The target was a DUF3558 domain-containing protein from Streptomyces.

Target sequence: MISEPELVGGDGDVPIPPFSHGPAPAVEPEPDGERRAARRPWLWALGGALVASALWAGGLYAYQAVGPDLGGYRTPDDLCDEAELAALSTAFGKRDGASQEMHEVHEALDQVQCSVTFASGEQSFGADLSYALHKKTDPGPEFEPAETAPSWDDWEWEPVAGVGERAFYAQDDEGFAGLKVLDGQAVLTLFVSIHTEYDPETGEEPPEPDASAMSGAKDLMVEDMKTLMAGLRH

Starting nanobody (VHH), numbered sequentially along the chain: QLQLVESGGGLVQAGGSLRLSCTASGSILLMGWFRQGPGKEREFVASILWFFGNTYYVDSVKGRFTISRDNAKNTLYLQMNSLKSEDTAVYYCAALDLFSPNDAIHWGKGTRVTVSS

This is the structural model for those sequences.
Amino acid sequence: MISEPELVGGDGDVPIPPFSHGPAPAVEPEPDGERRAARRPWLWALGGALVASALWAGGLYAYQAVGPDLGGYRTPDDLCDEAELAALSTAFGKRDGASQEMHEVHEALDQVQCSVTFASGEQSFGADLSYALHKKTDPGPEFEPAETAPSWDDWEWEPVAGVGERAFYAQDDEGFAGLKVLDGQAVLTLFVSIHTEYDPETGEEPPEPDASAMSGAKDLMVEDMKTLMAGLRH
Amino acid sequence: QLQLVESGGGLVQAGGSLRLSCTASGSILLMGWFRQGPGKEREFVASILWFFGNTYYVDSVKGRFTISRDNAKNTLYLQMNSLKSEDTAVYYCAALDLFSPNDAIHWGKGTRVTVSS
Repeated sequence: MISEPELVGGDGDVPIPPFSHGPAPAVEPEPDGERRAARRPWLWALGGALVASALWAGGLYAYQAVGPDLGGYRTPDDLCDEAELAALSTAFGKRDGASQEMHEVHEALDQVQCSVTFASGEQSFGADLSYALHKKTDPGPEFEPAETAPSWDDWEWEPVAGVGERAFYAQDDEGFAGLKVLDGQAVLTLFVSIHTEYDPETGEEPPEPDASAMSGAKDLMVEDMKTLMAGLRH
Repeated sequence: QLQLVESGGGLVQAGGSLRLSCTASGSILLMGWFRQGPGKEREFVASILWFFGNTYYVDSVKGRFTISRDNAKNTLYLQMNSLKSEDTAVYYCAALDLFSPNDAIHWGKGTRVTVSS
């Protein structure tokens, strides 16, 4: 049985931030500021314990109230406005259309998508971009290359340096390429394919794509991903 | 939490047709159909890339089965024509979630297709 890991907020190996970002100053007037009365030393010990407990409680409360550092990432109203994909356009032709069919904003997780079509004459190309911003839990432990390619066969994902915290690229011989990026709390995926259309009048399979058109796509996809990530970080 | 609900299975005579449906409750990157015949391993039948519409078929169904989707209804279809007794199986809908960091495969419960000779 494949059990999905429980994404319980109590998978509480979230590293404790340094205490320095959580101090709530606890300024309490000393109600026992009696003048000359002899003070018992244990009263100062009790006062110190109360102050220390208040500082710990305030620090713990402030830590629990602060969500994770989102690294400046924001969720746009329309991801397609941020997805210029100018590098891909140099190889695939001008953008012919773009649509966002998923835009979900929630307290714990934002999920947005954009599909882009490129007009290129004999073959058209498509890009599907997804952006997930995790606002409560760390997506890093679950971030893995796919076990199965989009064709349901094995797929080799290779690491890509210099894009976010971790990134993986894969390409098949059927005209499909993928780039997945983890950057702190953000997970971004860019898939590019040669667009094939099923002809419903004939029921015939689409023609075999010319996958050589995808050579060099990796560098273009990486460039466009970096541009997108910079734009999402205001 | 991608959930898949299949329908359309049944009993049909050889040479007949059936249409299977699968409705998804989430965002989709890839959907497809698999089948498991009596005493056999589960095998791939057909798949479609959700937004771009690229299709893939196992050789034994090419020309007879057609996979399609309706993005607005979040529904996958399999039109099965010229059915043979060898097509008798439980048919499973499968999907990859668009936003999953690990791209785990989600499976439906299956719908039975029986082709009588």

Every structure here was modelled, and every effect on binding was predicted from those models rather than measured.

The first candidate, Ser27Gly + Phe52Tyr + Gly53Ala, came out about level with the starting nanobody in the prediction. Binder Phe52 had lain against the target strand Gly126 to Asp128, with a backbone hydrogen bond to target His195. The tyrosine instead leaned on target Gly126 and His195 and hydrogen-bonded to the Ala127 backbone, apparently an even trade. Binder positions 27 and 53 only grazed the target either way. The starting design remained the current lead.

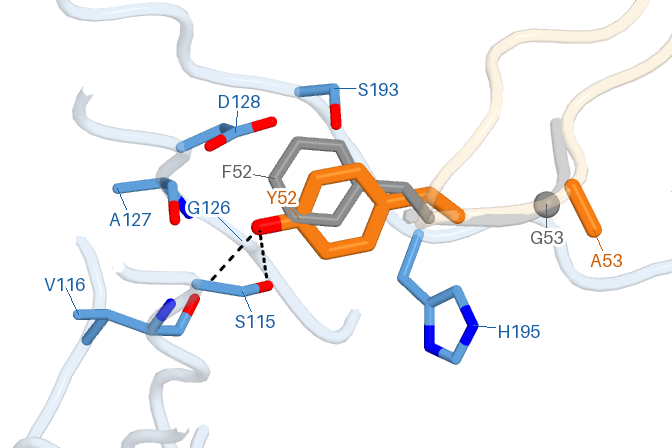
Phe52Tyr and Gly53Ala near target Gly126, Ala127 and His195, with old side chains in gray, new ones in orange and target residues in blue. These views use one predicted model apiece and draw its polar contacts as dashes; only those that persist from model to model count as bonds in the text.

With Pro101Leu, predicted affinity rose sharply. The proline had rested on target Glu142 and Phe143. Leucine kept those contacts and the main-chain hydrogen bond with target Glu144, and also reached Pro139 and Val187, though a backbone bond to target Lys180 went. The longer aliphatic side chain probably filled a largely nonpolar recess more completely. Elsewhere, binder Ser47 moved its hydrogen bond from target Trp152 to the Pro150 backbone, and binder Tyr56 settled against that proline. This became the current lead.

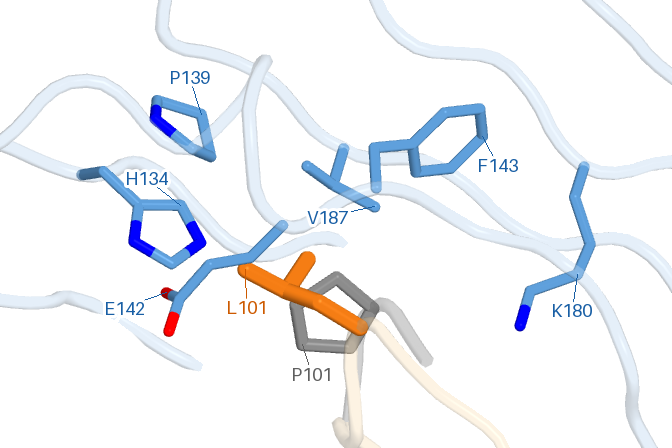
Pro101Leu among target Pro139, Glu142, Phe143 and Val187.

Asn102Thr was expected to be a weaker binder than the current lead and was dropped. Both residues merely brushed target Glu142 and Glu144, so the contacts did not explain the loss.

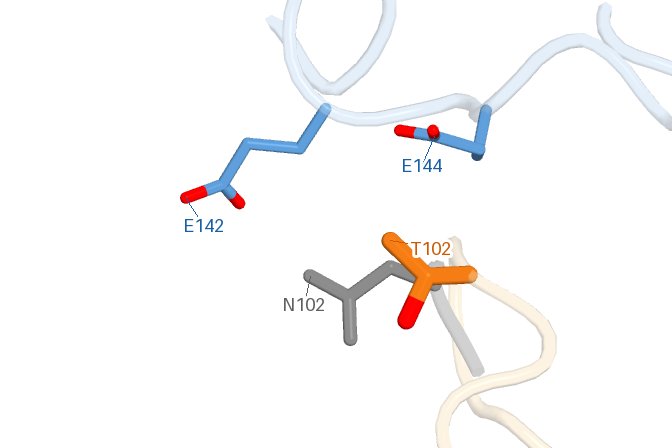
Asn102Thr beside target Glu142 and Glu144.

Phe52Ser lowered predicted affinity. Where the ring had covered target Gly126, Ala127 and Asp128, serine made only glancing contact with Asp128 and Glu197. Binder Tyr56 also left target Pro150, and binder Ser47 returned to target Trp152. The likely cost was giving up packing at position 52 with little in return, and the edit was not kept.

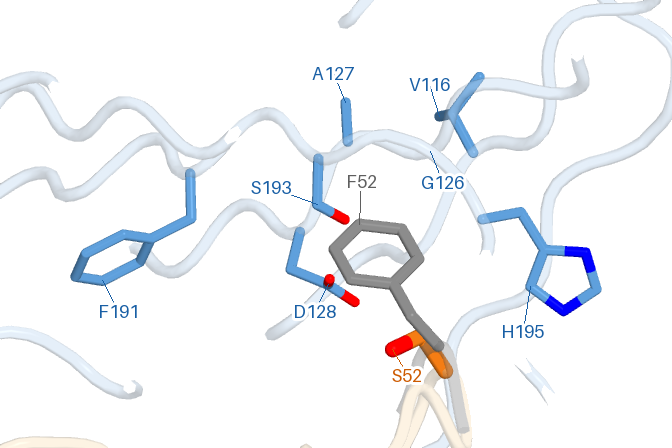
Phe52Ser over target Gly126, Ala127 and Asp128.

Phe52His + Leu96Ile + Phe99Met came out behind in the prediction and was set aside. The histidine hydrogen-bonded to target Asp128 and, through its backbone, to His195. The isoleucine added target Thr148 to an existing contact with Trp152, and the methionine retained the target neighbours of Phe99 (Met102, Gln111, Val112 and Ser130) while adding Gln113. These contacts gave no obvious reason for the decline, and no single edit could be blamed.

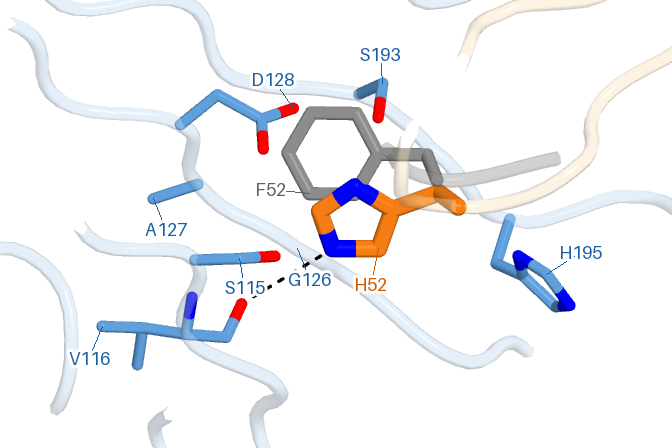
Phe52His near target Gly126, Asp128 and His195.

Gly32Phe + Ile105Val raised predicted affinity. Binder Gly32 had scarcely reached target Trp152, whereas the new ring sat against it, and valine at 105 preserved the isoleucine's contact with the same tryptophan. Binder Leu30 and Ser47 lost their packing there, binder Asn54 eased off target His195, and binder Phe44 picked up target Ser151. An aromatic partner for the indole was a plausible source of the gain, although neither edit was tested alone. Both were carried into the current lead.

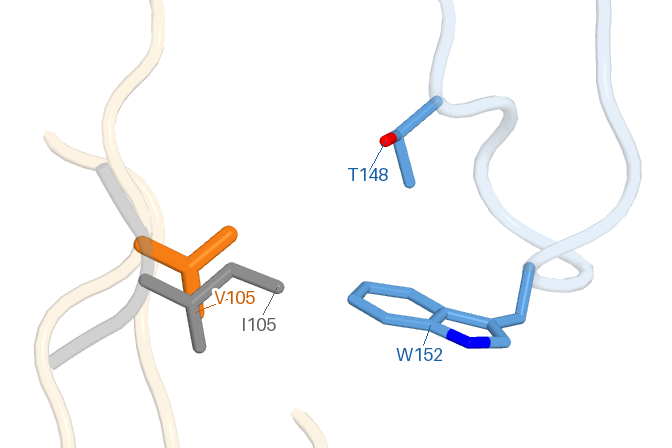
Ile105Val beside target Thr148 and Trp152.

Leu96Ile on its own left predicted affinity essentially unchanged. In this background neither side chain engaged the target consistently, which may be why moving the branch point mattered so little. The current lead kept its leucine.

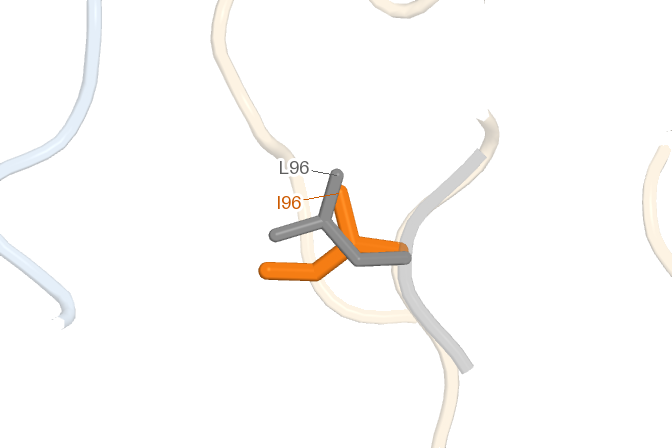
Leu96Ile, with no target residue near enough to be drawn.

The candidate carrying Leu30Phe + Gly53His + Asn54Ser was expected to bind more weakly and was not adopted. Binder position 30 exchanged target Pro150 for Trp152 and Phe176, and the nanobody sat differently, with its Phe32, Phe34 and Phe44 all losing that tryptophan. Binder Asn54 had hydrogen-bonded to target Ser193 and the Ile194 backbone, whereas the serine and its new histidine neighbour only skimmed the surface. Either crowding around the tryptophan or the missing hydrogen bonds could have been responsible.

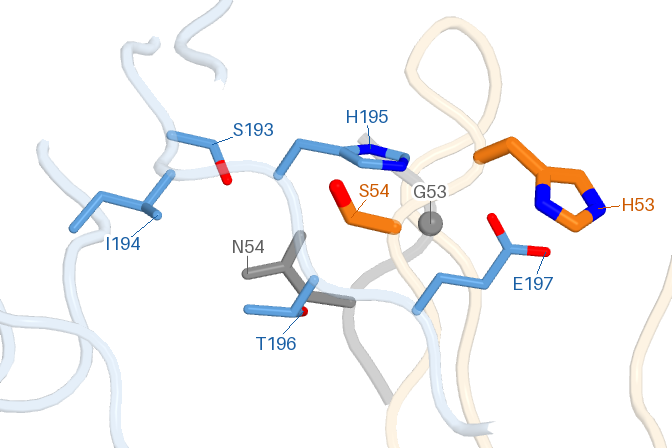
Asn54Ser and Gly53His along target Ser193 to Glu197.

Phe99Ser made predicted affinity fall steeply and was rejected. The phenyl ring had nestled among target Met102, Gln111, Val112 and Ser130, all on strands, and serine offered just a hydrogen bond to Gln111. Binder Phe52 also lost touch with target Phe176 and Phe191. Since this was a lone edit, it suggested that a small polar group could not replace broad nonpolar coverage of this patch.

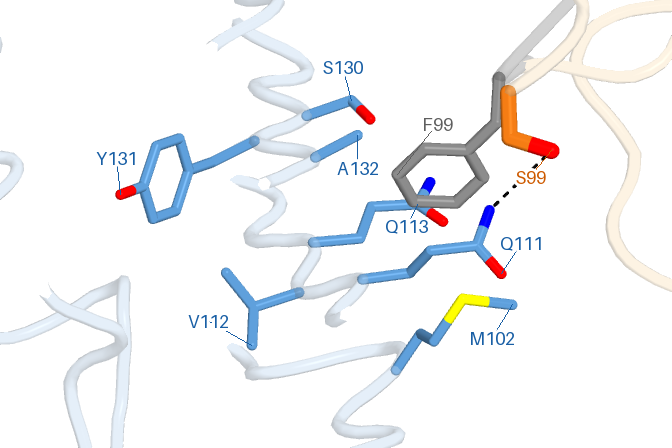
Phe99Ser against target Met102, Gln111, Val112 and Ser130.

Gly53Ser + Phe99His came out far behind the current lead in the prediction. The histidine left most of the phenylalanine's patch, hydrogen-bonding to target Asp128 and Thr189 and lying against Ser130 and Phe191, while the serine hardly met target Thr196. The binder moved, and its Phe32 and Phe34 came away from target Trp152. A polar ring seemed a poor substitute at 99, though the accompanying edit may have contributed. Neither was retained.

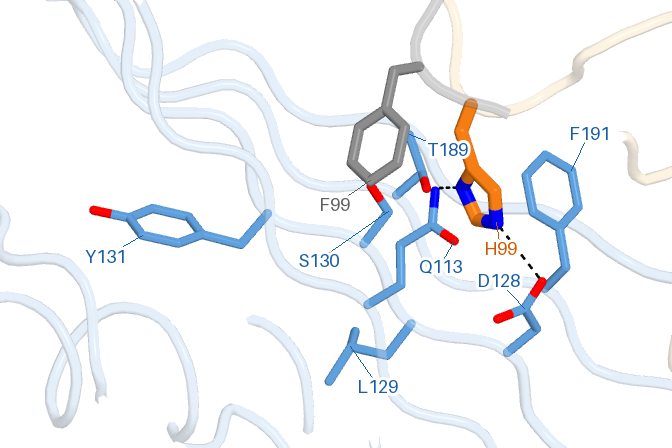
Phe99His near target Asp128, Ser130, Thr189 and Phe191.

For Leu30Thr + Phe52Val + Asp103Ser, the prediction was a much weaker binder, so the current lead stood. The threonine lost the leucine's contact with target Pro150. Valine reached only target Gly126 and Asp128, whereas the ring had also spanned Ala127, Phe176 and Phe191 to Ser193. Binder Asp103 had formed a salt bridge with target Lys180 and a hydrogen bond to the Ala146 backbone, and serine kept only a hydrogen bond to the lysine. The binding orientation changed too, and these losses could not be separated.

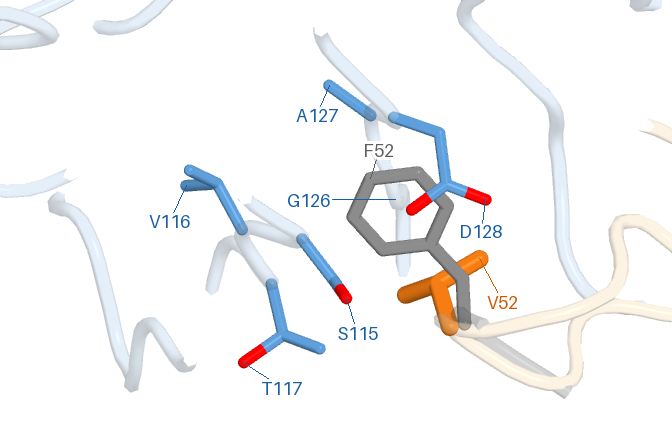
Phe52Val near target Gly126 to Asp128, with the old binder superimposed on the new pose.

Leu29Ile + Leu98Tyr + Asp103Trp brought a large fall in predicted affinity and was discarded. Binder position 29 stayed on target Phe191, while the tyrosine left that residue and hydrogen-bonded to target Asp128. The tryptophan spread over target Trp155, Trp157, Lys180, Thr189 and Phe191, but forfeited the salt bridge and the bond to Ala146. As the binder resettled, its Leu30 and Ser47 let go of target Pro150. Added bulk may have failed to repay the lost charge pairing.

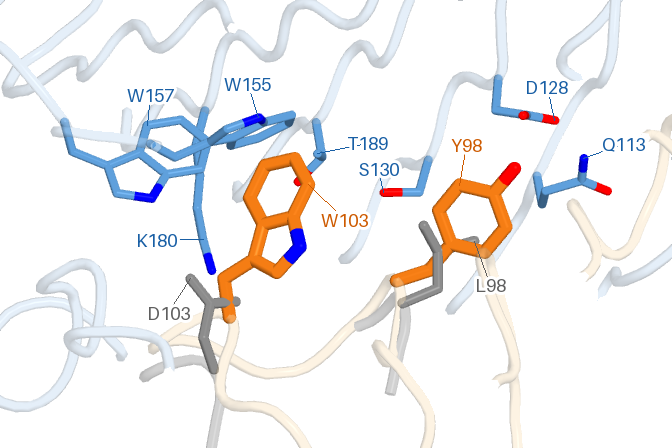
Asp103Trp and Leu98Tyr among target Asp128, Trp155, Trp157 and Lys180.

Phe52Pro + Leu96Ile + Leu98Ile came out ahead in the prediction. Proline surrendered the ring's wide footprint, but lay against target His195 and made a backbone hydrogen bond to it, while neighbouring binder Phe51 gained target Val116 and Gly126. That compensation might explain why proline was tolerated where serine had not been. Binder Ile96 reached target Thr148, and binder Ile98 traded target Phe191 for Asp128 while keeping Gln113 and Ser130. Leu96Ile alone had been neutral, but the credit could not be assigned further. The whole set entered the current lead.

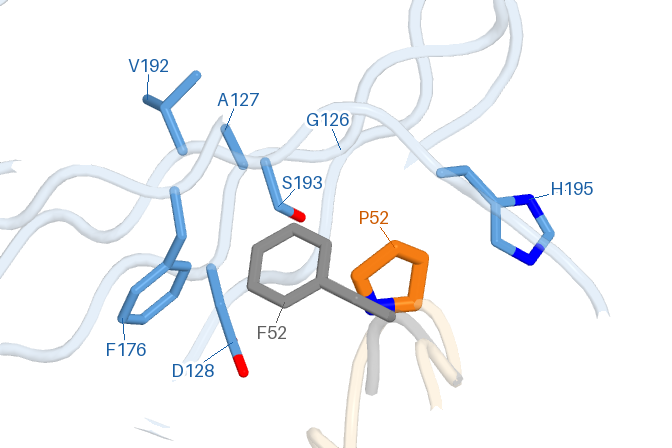
Phe52Pro near target Gly126 to Asp128, Ser193 and His195.

With Ser27Arg + Leu29Phe + Gly53Thr, predicted affinity fell. The arginine turned a marginal contact into a salt bridge with target Glu101 and a hydrogen bond to Gln113, the phenylalanine added target Phe176 to Phe191, and position 53 stayed peripheral. However, binder Pro52 lost its backbone bond to target His195, and binder Ile98 lifted off target Asp128 and Ser130. The new contacts perhaps came at the expense of better ones, and the candidate was passed over.

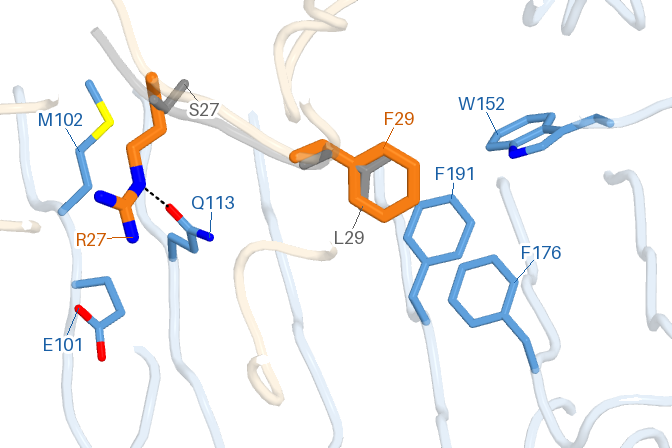
Ser27Arg and Leu29Phe near target Glu101, Gln113, Phe176 and Phe191.

Gly53Ser + Phe99Glu was expected to be a far weaker binder and was not taken forward. The nanobody could not be placed reliably on the target, leaving no new contacts to interpret. Binder Gly53 had only grazed target Thr196, so the likelier cause was putting a carboxylate where binder Phe99 had covered target Met102 and Val112.

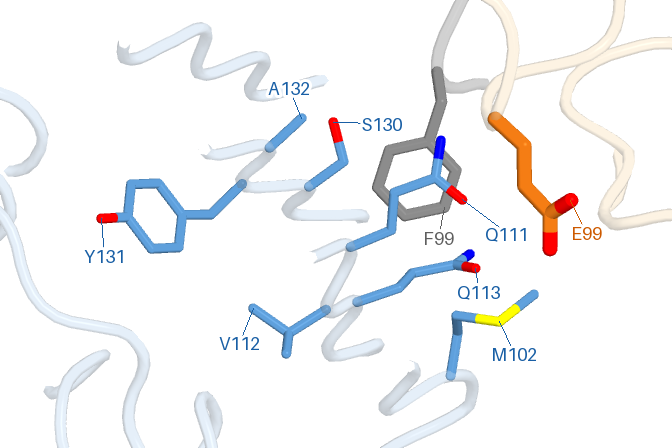
Phe99Glu near target Met102, Gln111, Val112 and Ser130, with the variant superimposed on the earlier design's pose.

The best design overall carried Gly32Phe + Phe52Pro + Leu96Ile + Leu98Ile + Pro101Leu + Ile105Val. It came out far ahead of the start in the prediction, with a confidently modelled interface.

Final sequence: QLQLVESGGGLVQAGGSLRLSCTASGSILLMFWFRQGPGKEREFVASILWFPGNTYYVDSVKGRFTISRDNAKNTLYLQMNSLKSEDTAVYYCAAIDIFSLNDAVHWGKGTRVTVSS

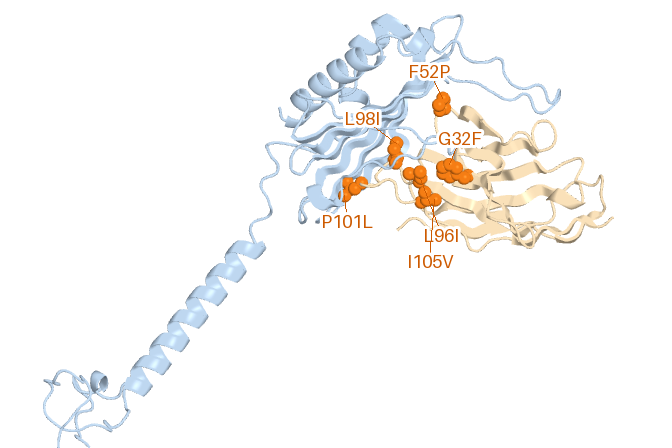
The whole final complex, with the target in pale blue, the binder in pale orange and side chains that differ from the start as orange spheres.

The predictions most clearly favored hydrophobic side chains at binder positions 99 and 101: phenylalanine over target Met102 and Val112, and leucine reaching target Pro139, Phe143 and Val187. They also favored surrounding target Trp152 with binder Phe32, Phe34, Phe44 and Val105. On the less direct evidence of combined edits, they favored keeping binder Asp103 paired with target Lys180, binder Leu30 on target Pro150, and binder Asn54 bonded to the target backbone at Ile194. Aliphatic residues suited binder positions 96 and 98, and position 52 accepted phenylalanine or tyrosine, or proline when binder Phe51 covered the nearby target strand.

The predictions disfavored polar or charged residues at binder position 99, serine at 52 and threonine at 102. They also went against combinations that removed the acid at 103 or pulled the binder's aromatic cluster off target Trp152, even when new contacts appeared in exchange.